Binder design against a Pyrococcus furiosus DUF4143 protein

The target is the DUF4143 domain-containing protein from Pyrococcus furiosus.

Target sequence: MLTLTFLHNDGVKDTGHRIENIVALELLRRKYYQEPRLEIRYWMDSKGEVDFVVLTGFEVKELIQVSYSIDDIETKQREVGALLRASRLLKCNNLTVVTWDYEGTEVYKGKRVRFVPLWKWLLG

Starting minibinder: MSSSDAEKILKKYAQSEEAEVDADKLVKLFDKFQYYFGESPEDIKEIFRKEVKNPEVLEKVLKKVQ

Predicted structure:
Amino acid sequence: MLTLTFLHNDGVKDTGHRIENIVALELLRRKYYQEPRLEIRYWMDSKGEVDFVVLTGFEVKELIQVSYSIDDIETKQREVGALLRASRLLKCNNLTVVTWDYEGTEVYKGKRVRFVPLWKWLLG
Amino acid sequence: MSSSDAEKILKKYAQSEEAEVDADKLVKLFDKFQYYFGESPEDIKEIFRKEVKNPEVLEKVLKKVQ
């Protein structure tokens, strides 16, 4: 029985990729079972990336970063910075960072960024 | 995710005021933890039996996740 199984890893770096894979799988399930017109894409520029761009037709509905932890201020600034740049270019203000266990809403340059732990994000 | 982490999250939510009235979210939590985190269905059910305070909610959840 080789169905969808859990991602195994040996370290913190691999844990971040594991969370990203779970988010990808959940977005695909939402597309398949609920909203077939969703498209899930990736965004990058010279300074960084946004892990998931969720759109319907030509409207970008949500920008999603995945970060195991945002305790490190430099990591937090890079992740949020990329969201803000993508937000301007793609004209989307629905900005989400999926984390392991941090929950909060913070405002950067007038834009709200939601930090949502993976288990809660999975509930929709 | 370790089994200990998953159990803590499940217990915390099951004890919450939201779980007093929202059987559908408990069913979703069951499905996501089974599917993404590999939690045993029987282990999740046992946590819910011990921690869900409203018996009507518990009965509804256990019926749906049989």
């Amino acid at each position: 029985m080789l169905t969808l199984t859990f991602l195994h890893n040996d370290g913190v770096k691999d844990t971040g990729h594991r969370i990203e894979n779970i988010v990808a799988l959940e977005l695909l399930r939402r597309k398949y079972y609920q909203e077939p017109r969703l498209e899930i894409r990736y965004w990058m520029d010279s300074k960084g990336e946004v892990d998931f761009v969720v759109l319907t037709g030509f409207e970008v509905k949500e920008l999603i970063q995945v970060s195991y932890s945002i305790d490190d201020i430099e990591t937090k600034q890079r992740e949020v910075g990329a969201l803000l740049r993508a937000s301007r270019l793609l004209k989307c203000n629905n900005l989400t960072v999926v984390t392991w266990d941090y929950e909060g809403t913070e405002v950067y340059k007038g834009k709200r960024v939601r930090f949502v732990p993976l288990w809660k994000w999975l509930l929709g | 995710m370790s089994s200990s982490d998953a159990e803590k999250i499940l217990k915390k939510y099951a004890q919450s005021e939201e779980a007093e009235v929202d059987a559908d979210k408990l069913v979703k939590l069951f499905d996501k933890f089974q599917y993404y985190f590999g939690e045993s269905p029987e282990d999740i059910k046992e946590i819910f039996r011990k921690e869900v305070k409203n018996p009507e909610v518990l009965e509804k959840v256990l019926k749906k996740v049989q």

Nothing here was measured, and all structures and outcomes are computed predictions.

For the mutant with I9→L, L29→M and Y36→F, we'd expect weaker binding than the starting design's. Originally, binder I9 rests on target W119 and binder L29 on target L123, while binder Y36 lies against target I22, E26 and L122 and hydrogen-bonds to that glutamate. The swaps look conservative, yet the mutant cannot be placed reliably, and none can be blamed alone. The starting design remains the running best.

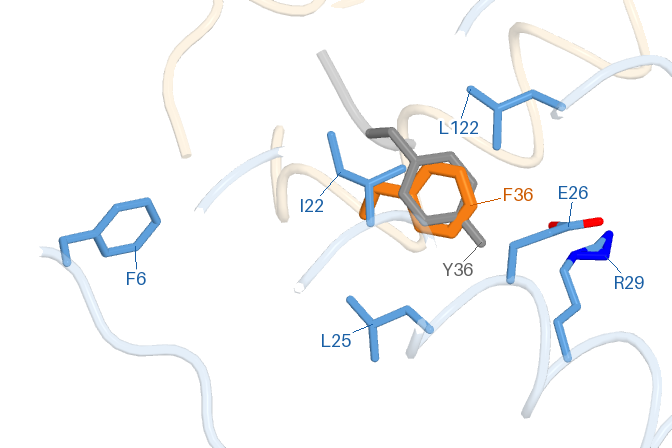
Y36→F near target I22, E26 and L122, with the old side chain gray, the new one orange and target residues blue. These views use one predicted model apiece and draw its polar contacts as dashes; the discussion ignores those that don't recur across predictions.

If we introduce Y13→K, K32→Y and Y35→D, the prediction is much looser binding. The two original tyrosines lie on target W119 and R29 respectively, and binder K32 forms a salt bridge with target E26. No dependable pose emerges, perhaps because aromatic packing and a charge pair go at once.

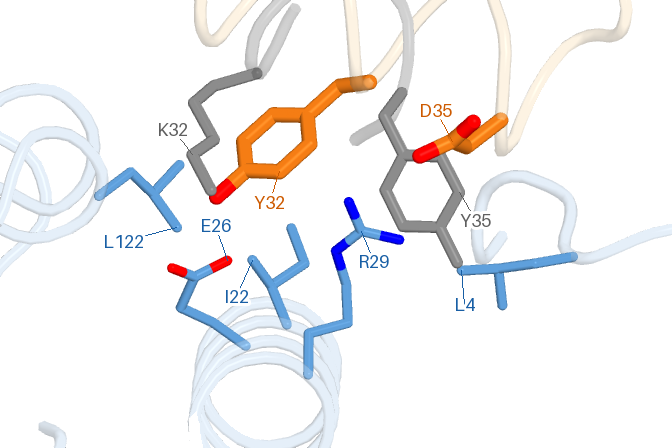
K32→Y and Y35→D, overlaid on the earlier pose near target E26, R29 and L122.

Relative to the running best, E17→Q with V27→A weakens the modelled association. Neither position holds a steady contact before or after. Elsewhere, binder K12 gains a salt bridge to target D101, while binder M1 and F33 leave target W100 and W119, so the effect is presumably indirect.

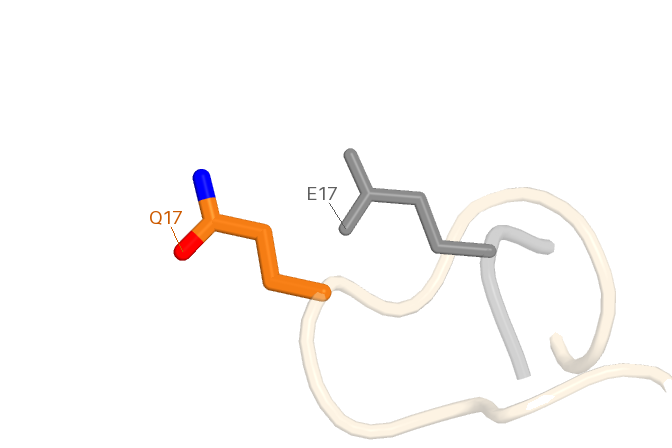
E17→Q, with the old binder overlaid on the new pose and no target residue close enough to draw.

The binder is changed by Y13→F, F33→I and F37→D, and a large predicted impairment follows. Binder Y13 and F33 normally meet target W119, and binder F37 sits among target I22, L118 and L122. Forcing a carboxylate onto that greasy patch is a likely cost, though the mutant's placement is too uncertain to check.

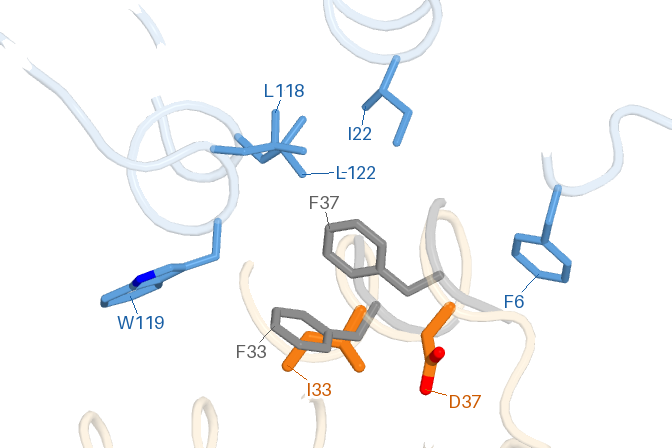
F37→D and F33→I, overlaid on the earlier pose near target I22, L118, W119 and L122.

Within the binder, K12→A, Q34→V and Y35→E together increase the computed affinity. Where the tyrosine only leans on target R29, glutamate makes a salt bridge with it. Binder A12 now touches target D101, and position 34 still has no steady partner. The pose shifts, pairing binder D5 with target R18 and bringing binder K8 and I9 onto target W100 and L118, while binder F33, Y36 and F37 give up some contact. Better charge matching plausibly helps, and all three mutations are carried forward.

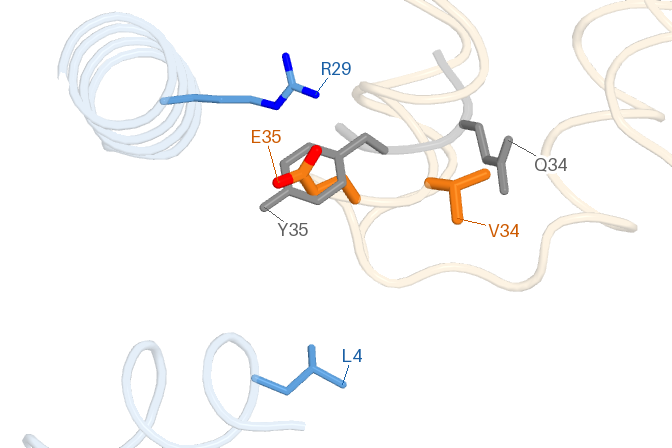
Y35→E and Q34→V with target L4 and R29.

Predicted binding under M1→R, A12→I and E35→D is badly impaired. Binder position 1 stays unengaged, and the aspartate keeps the bridge to target R29. The isoleucine reaches target W100 and W119 as well as D101, but binder L29 loses target W119. Crowding at position 12 or the shorter acid could be responsible, though the contacts don't explain so large a drop.

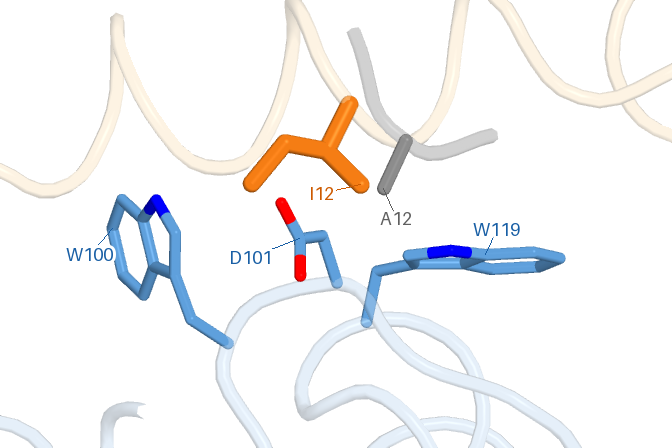
A12→I with target W100, D101 and W119.

For the mutant with E18→M, F33→Y and F37→V, we'd expect far weaker binding than the running best's. Beforehand, binder E18 pairs with target K120, albeit near the like-charged target E103. Binder F33 grazes target L122, and binder F37 covers target I22. The mutant finds no convincing pose, possibly because it loses a salt bridge and shrinks a hydrophobic contact together.

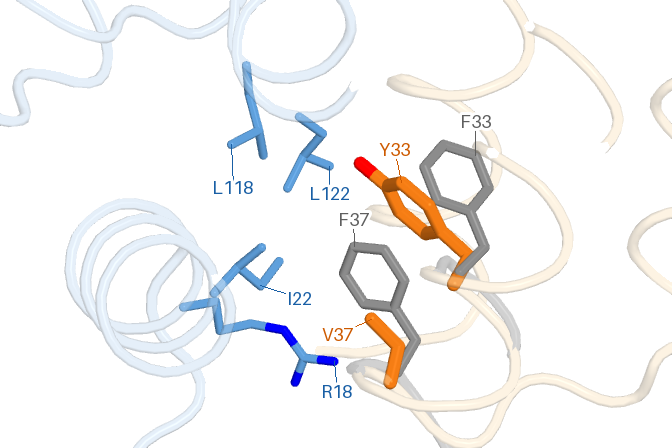
F37→V and F33→Y with target R18, I22, L118 and L122.

If we introduce K32→F, E35→K and F37→M, modelled binding becomes much looser. The salt bridges to target E26 and R29 both vanish, and the binder docks differently. Its F32 lands among target W100, L118, W119 and L122, its K35 has no steady partner, and position 37 trades target I22 for a brush with target W100. The two charge pairs may therefore help orient the second helix.

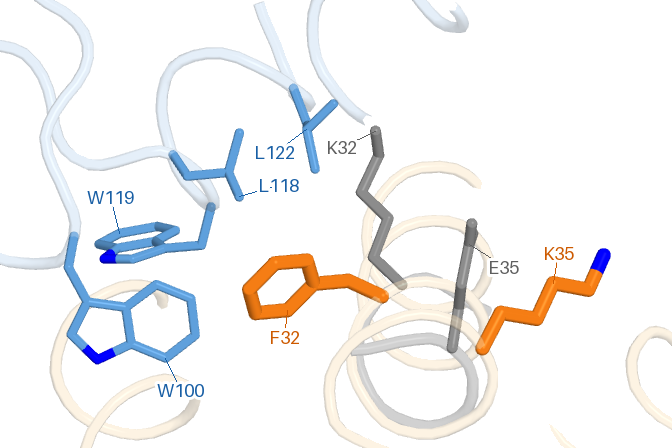
K32→F and E35→K near target W100, L118, W119 and L122, with the old binder overlaid on the new pose.

Relative to the running best, M1→L with D5→N weakens the predicted association. Neither residue at binder position 1 makes a lasting contact. Binder D5 lies against target R18 and W100 and pairs with the arginine, whereas neutral asparagine only skims target T15 and W100. The pose shifts and binder S16 gains target W119, which apparently does not repay the lost bridge.

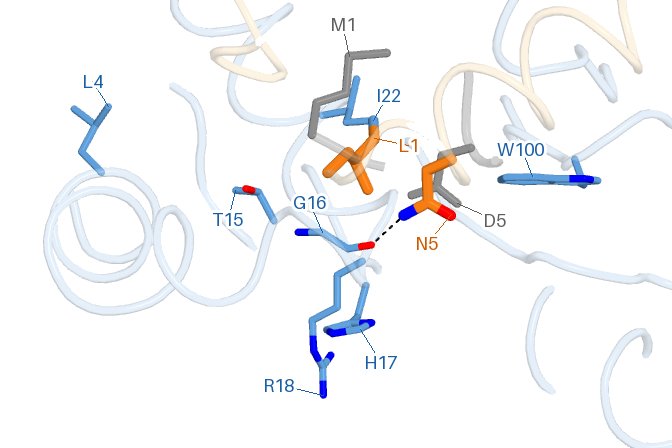
D5→N and M1→L with target T15, R18 and W100.

The binder is changed by K8→A, K25→I and Y36→L, and computed binding is enhanced. Alanine keeps the contact with target W100, and position 25 moves from target L123 to W119. Leucine gives up the tyrosine's hydrogen bond to target E26 and its reach to target I22 and L122, settling against target L25, E26 and R29. That hydrogen bond thus seems dispensable here. Binder M1, D5 and I9 pick up target L25, I22 and L122 respectively, while binder D5, A12 and L29 each shed a contact. Compact nonpolar side chains may fit this surface better, but the credit is shared, and all three join the running best.

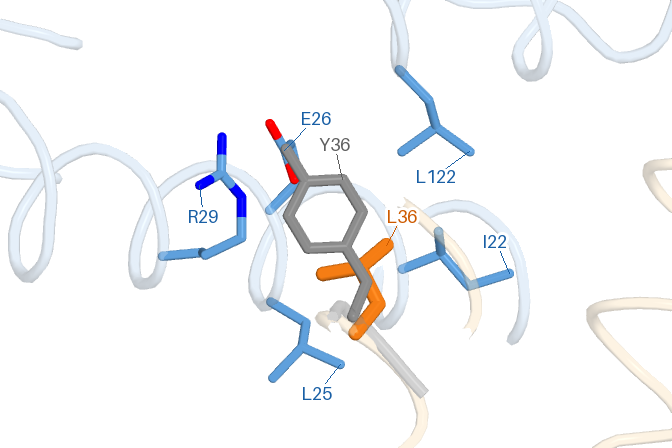
Y36→L near target L25, E26 and R29, with the old binder overlaid on the new pose.

Within the binder, S4→G, A12→S and K32→L sharply decrease the expected affinity, leaving no trustworthy pose. In the running best, binder S4 grazes target R18, binder A12 rests on target W100, and binder K32 lies along target L122 while pairing with target E26. Leucine cannot supply that charge, and glycine and serine may also loosen the first helix.

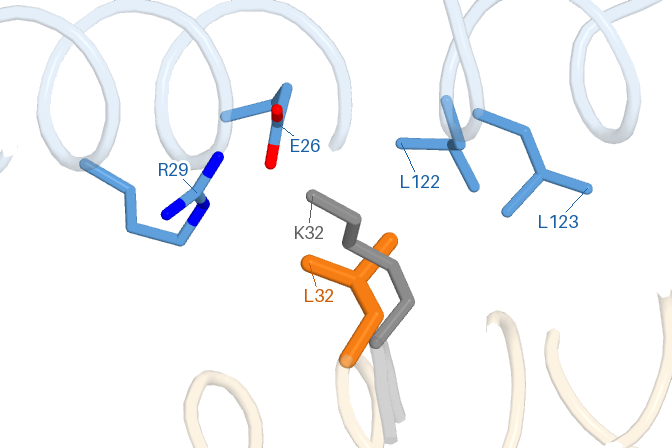
K32→L, overlaid on the earlier pose near target E26, R29 and L122.

Predicted binding under S4→E, V52→I and Q66→N is roughly preserved. Binder position 4 only brushes target R18 either way, and the two loop positions stay off the interface. Binder M1 loses target L25 at no evident net cost. The running best is unchanged.

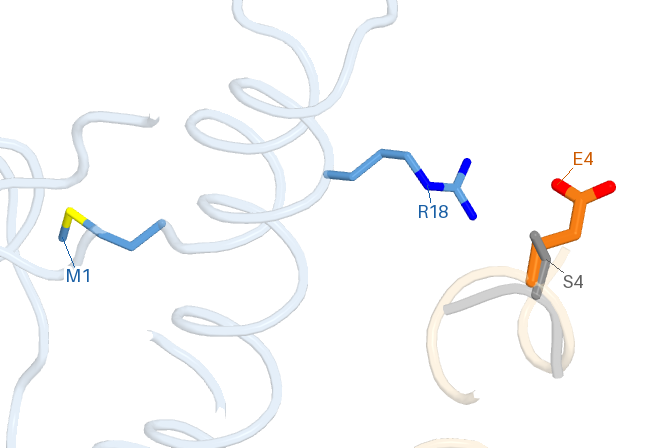
S4→E with target M1 and R18.

For the mutant with S2→V, K32→R and L36→W, we'd expect weaker binding than the running best's. Valine gains target L25, and arginine keeps the bridge to target E26 while adding a hydrogen bond to the backbone of target L122. Tryptophan bonds to the backbone of target L25 and spreads over target L28, R29, Y32 and Y33. However, the pose shifts, and binder M1, D5 and A8 lose target L25, I22 and W100. The added bulk may push the first helix out of its seat.

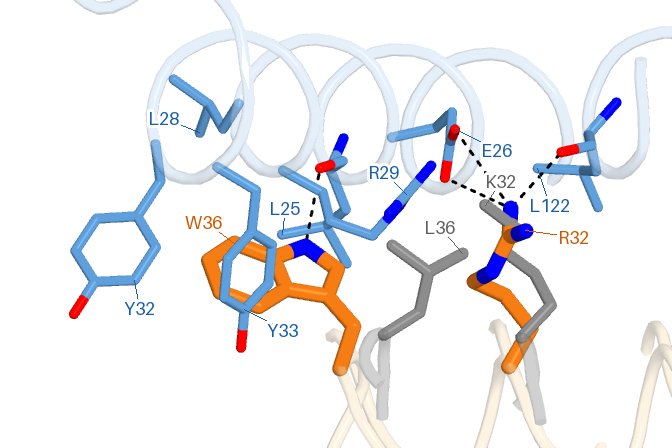
L36→W and K32→R with target L25, E26, R29, Y32 and Y33.

If we introduce S2→G and D31→F, computed binding holds about steady. Neither position engages the target before or after, which probably explains the indifference, although binder M1 gains target L7. Neither mutation is kept.

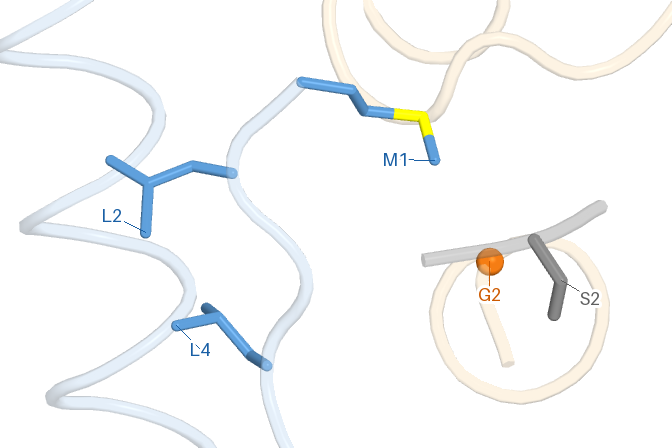
S2→G with target M1, L2 and L4.

Relative to the running best, S4→Y, K32→R and E35→D weaken the modelled association. Tyrosine, like serine, hardly reaches target R18. Arginine still pairs with target E26 but now sits near target R30 as well as R29, and aspartate loses the bridge to target R29. As the pose shifts, binder D5 and A8 again leave target I22 and W100. Extra repulsion and the acid's shorter reach are both plausible causes.

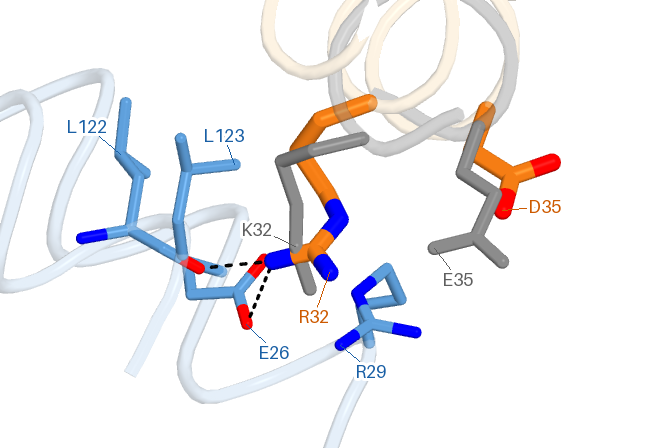
K32→R and E35→D with target E26, R29 and L122.

The binder is changed by D5→N, S16→P and L29→I, and predicted binding suffers heavily, with no reliable placement. Asparagine removes the charge facing target R18, proline may distort the first helix where it skims target W119, and beta-branched isoleucine may fit target L123 less well than leucine does.

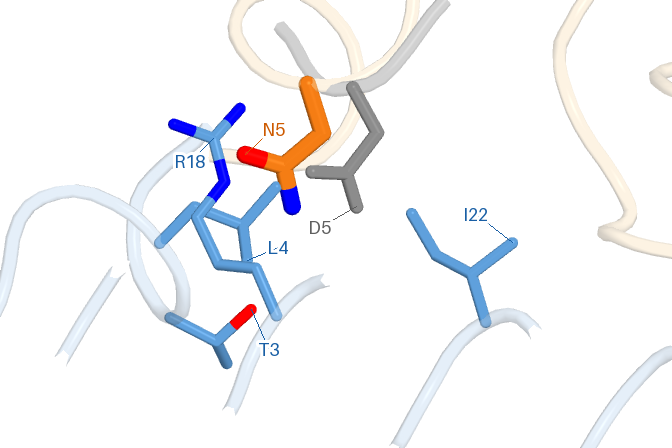
D5→N, overlaid on the earlier pose near target R18 and I22.

Within the binder, S4→E with A14→I increases the predicted affinity, and both are kept. The contacts don't explain it: position 4 loses its faint touch on target R18, position 14 stays off the interface, and binder I25 leaves target W119. Since S4→E appeared earlier in a neutral mutant, isoleucine might be helping the binder's own fold, but neither mutation is tested alone.

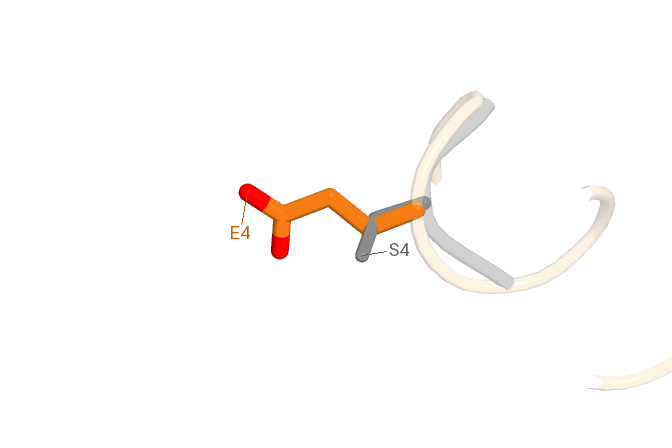
S4→E, with the old binder overlaid on the new pose and no target residue close enough to draw.

That mutant is the best overall, with a confidently modelled interface and far better predicted binding than the start. It carries S4→E, K8→A, K12→A, A14→I, K25→I, Q34→V, Y35→E and Y36→L.

Final sequence: MSSEDAEAILKAYIQSEEAEVDADILVKLFDKFVELFGESPEDIKEIFRKEVKNPEVLEKVLKKVQ

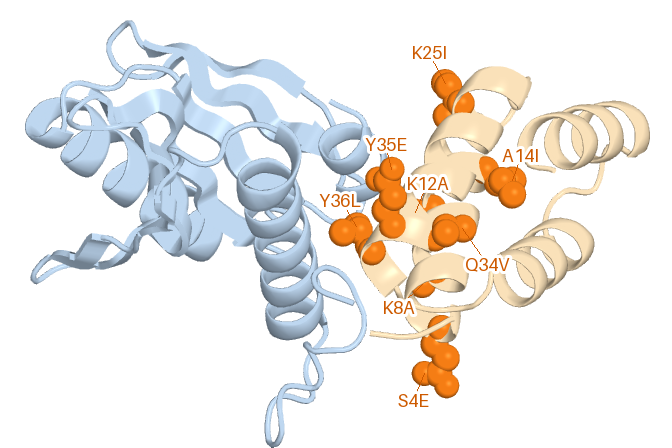
The whole final complex, with the target pale blue, the binder pale orange and side chains that differ from the start as orange spheres.

The predictions favor a hydrophobic face edged by matched charges. On the binder's first helix, small A8 and A12 lie on target W100, aliphatic I9 fits among target W100, L118, W119 and L122, and aromatic Y13 covers target W119. On the second, binder K28 and L29 meet target L123, a medium-sized nonpolar L36 meets target L25 and E26, and a bulky F37 covers target I22. Binder M1 adds packing against target N21, I22 and L25. The favored charges are aspartate at binder position 5 for target R18, lysine at 32 for target E26, and glutamate at 35 for target R29.

With the caveat that mutations always came in groups, the predictions argue against removing those charges, or even substituting arginine at 32 or aspartate at 35. They also disfavor isoleucine or serine at 12, tryptophan at 36, proline in the first helix and replacing the phenylalanine at 37. Extra contacts alone are a poor guide, since several mutants gain them and still lose predicted affinity.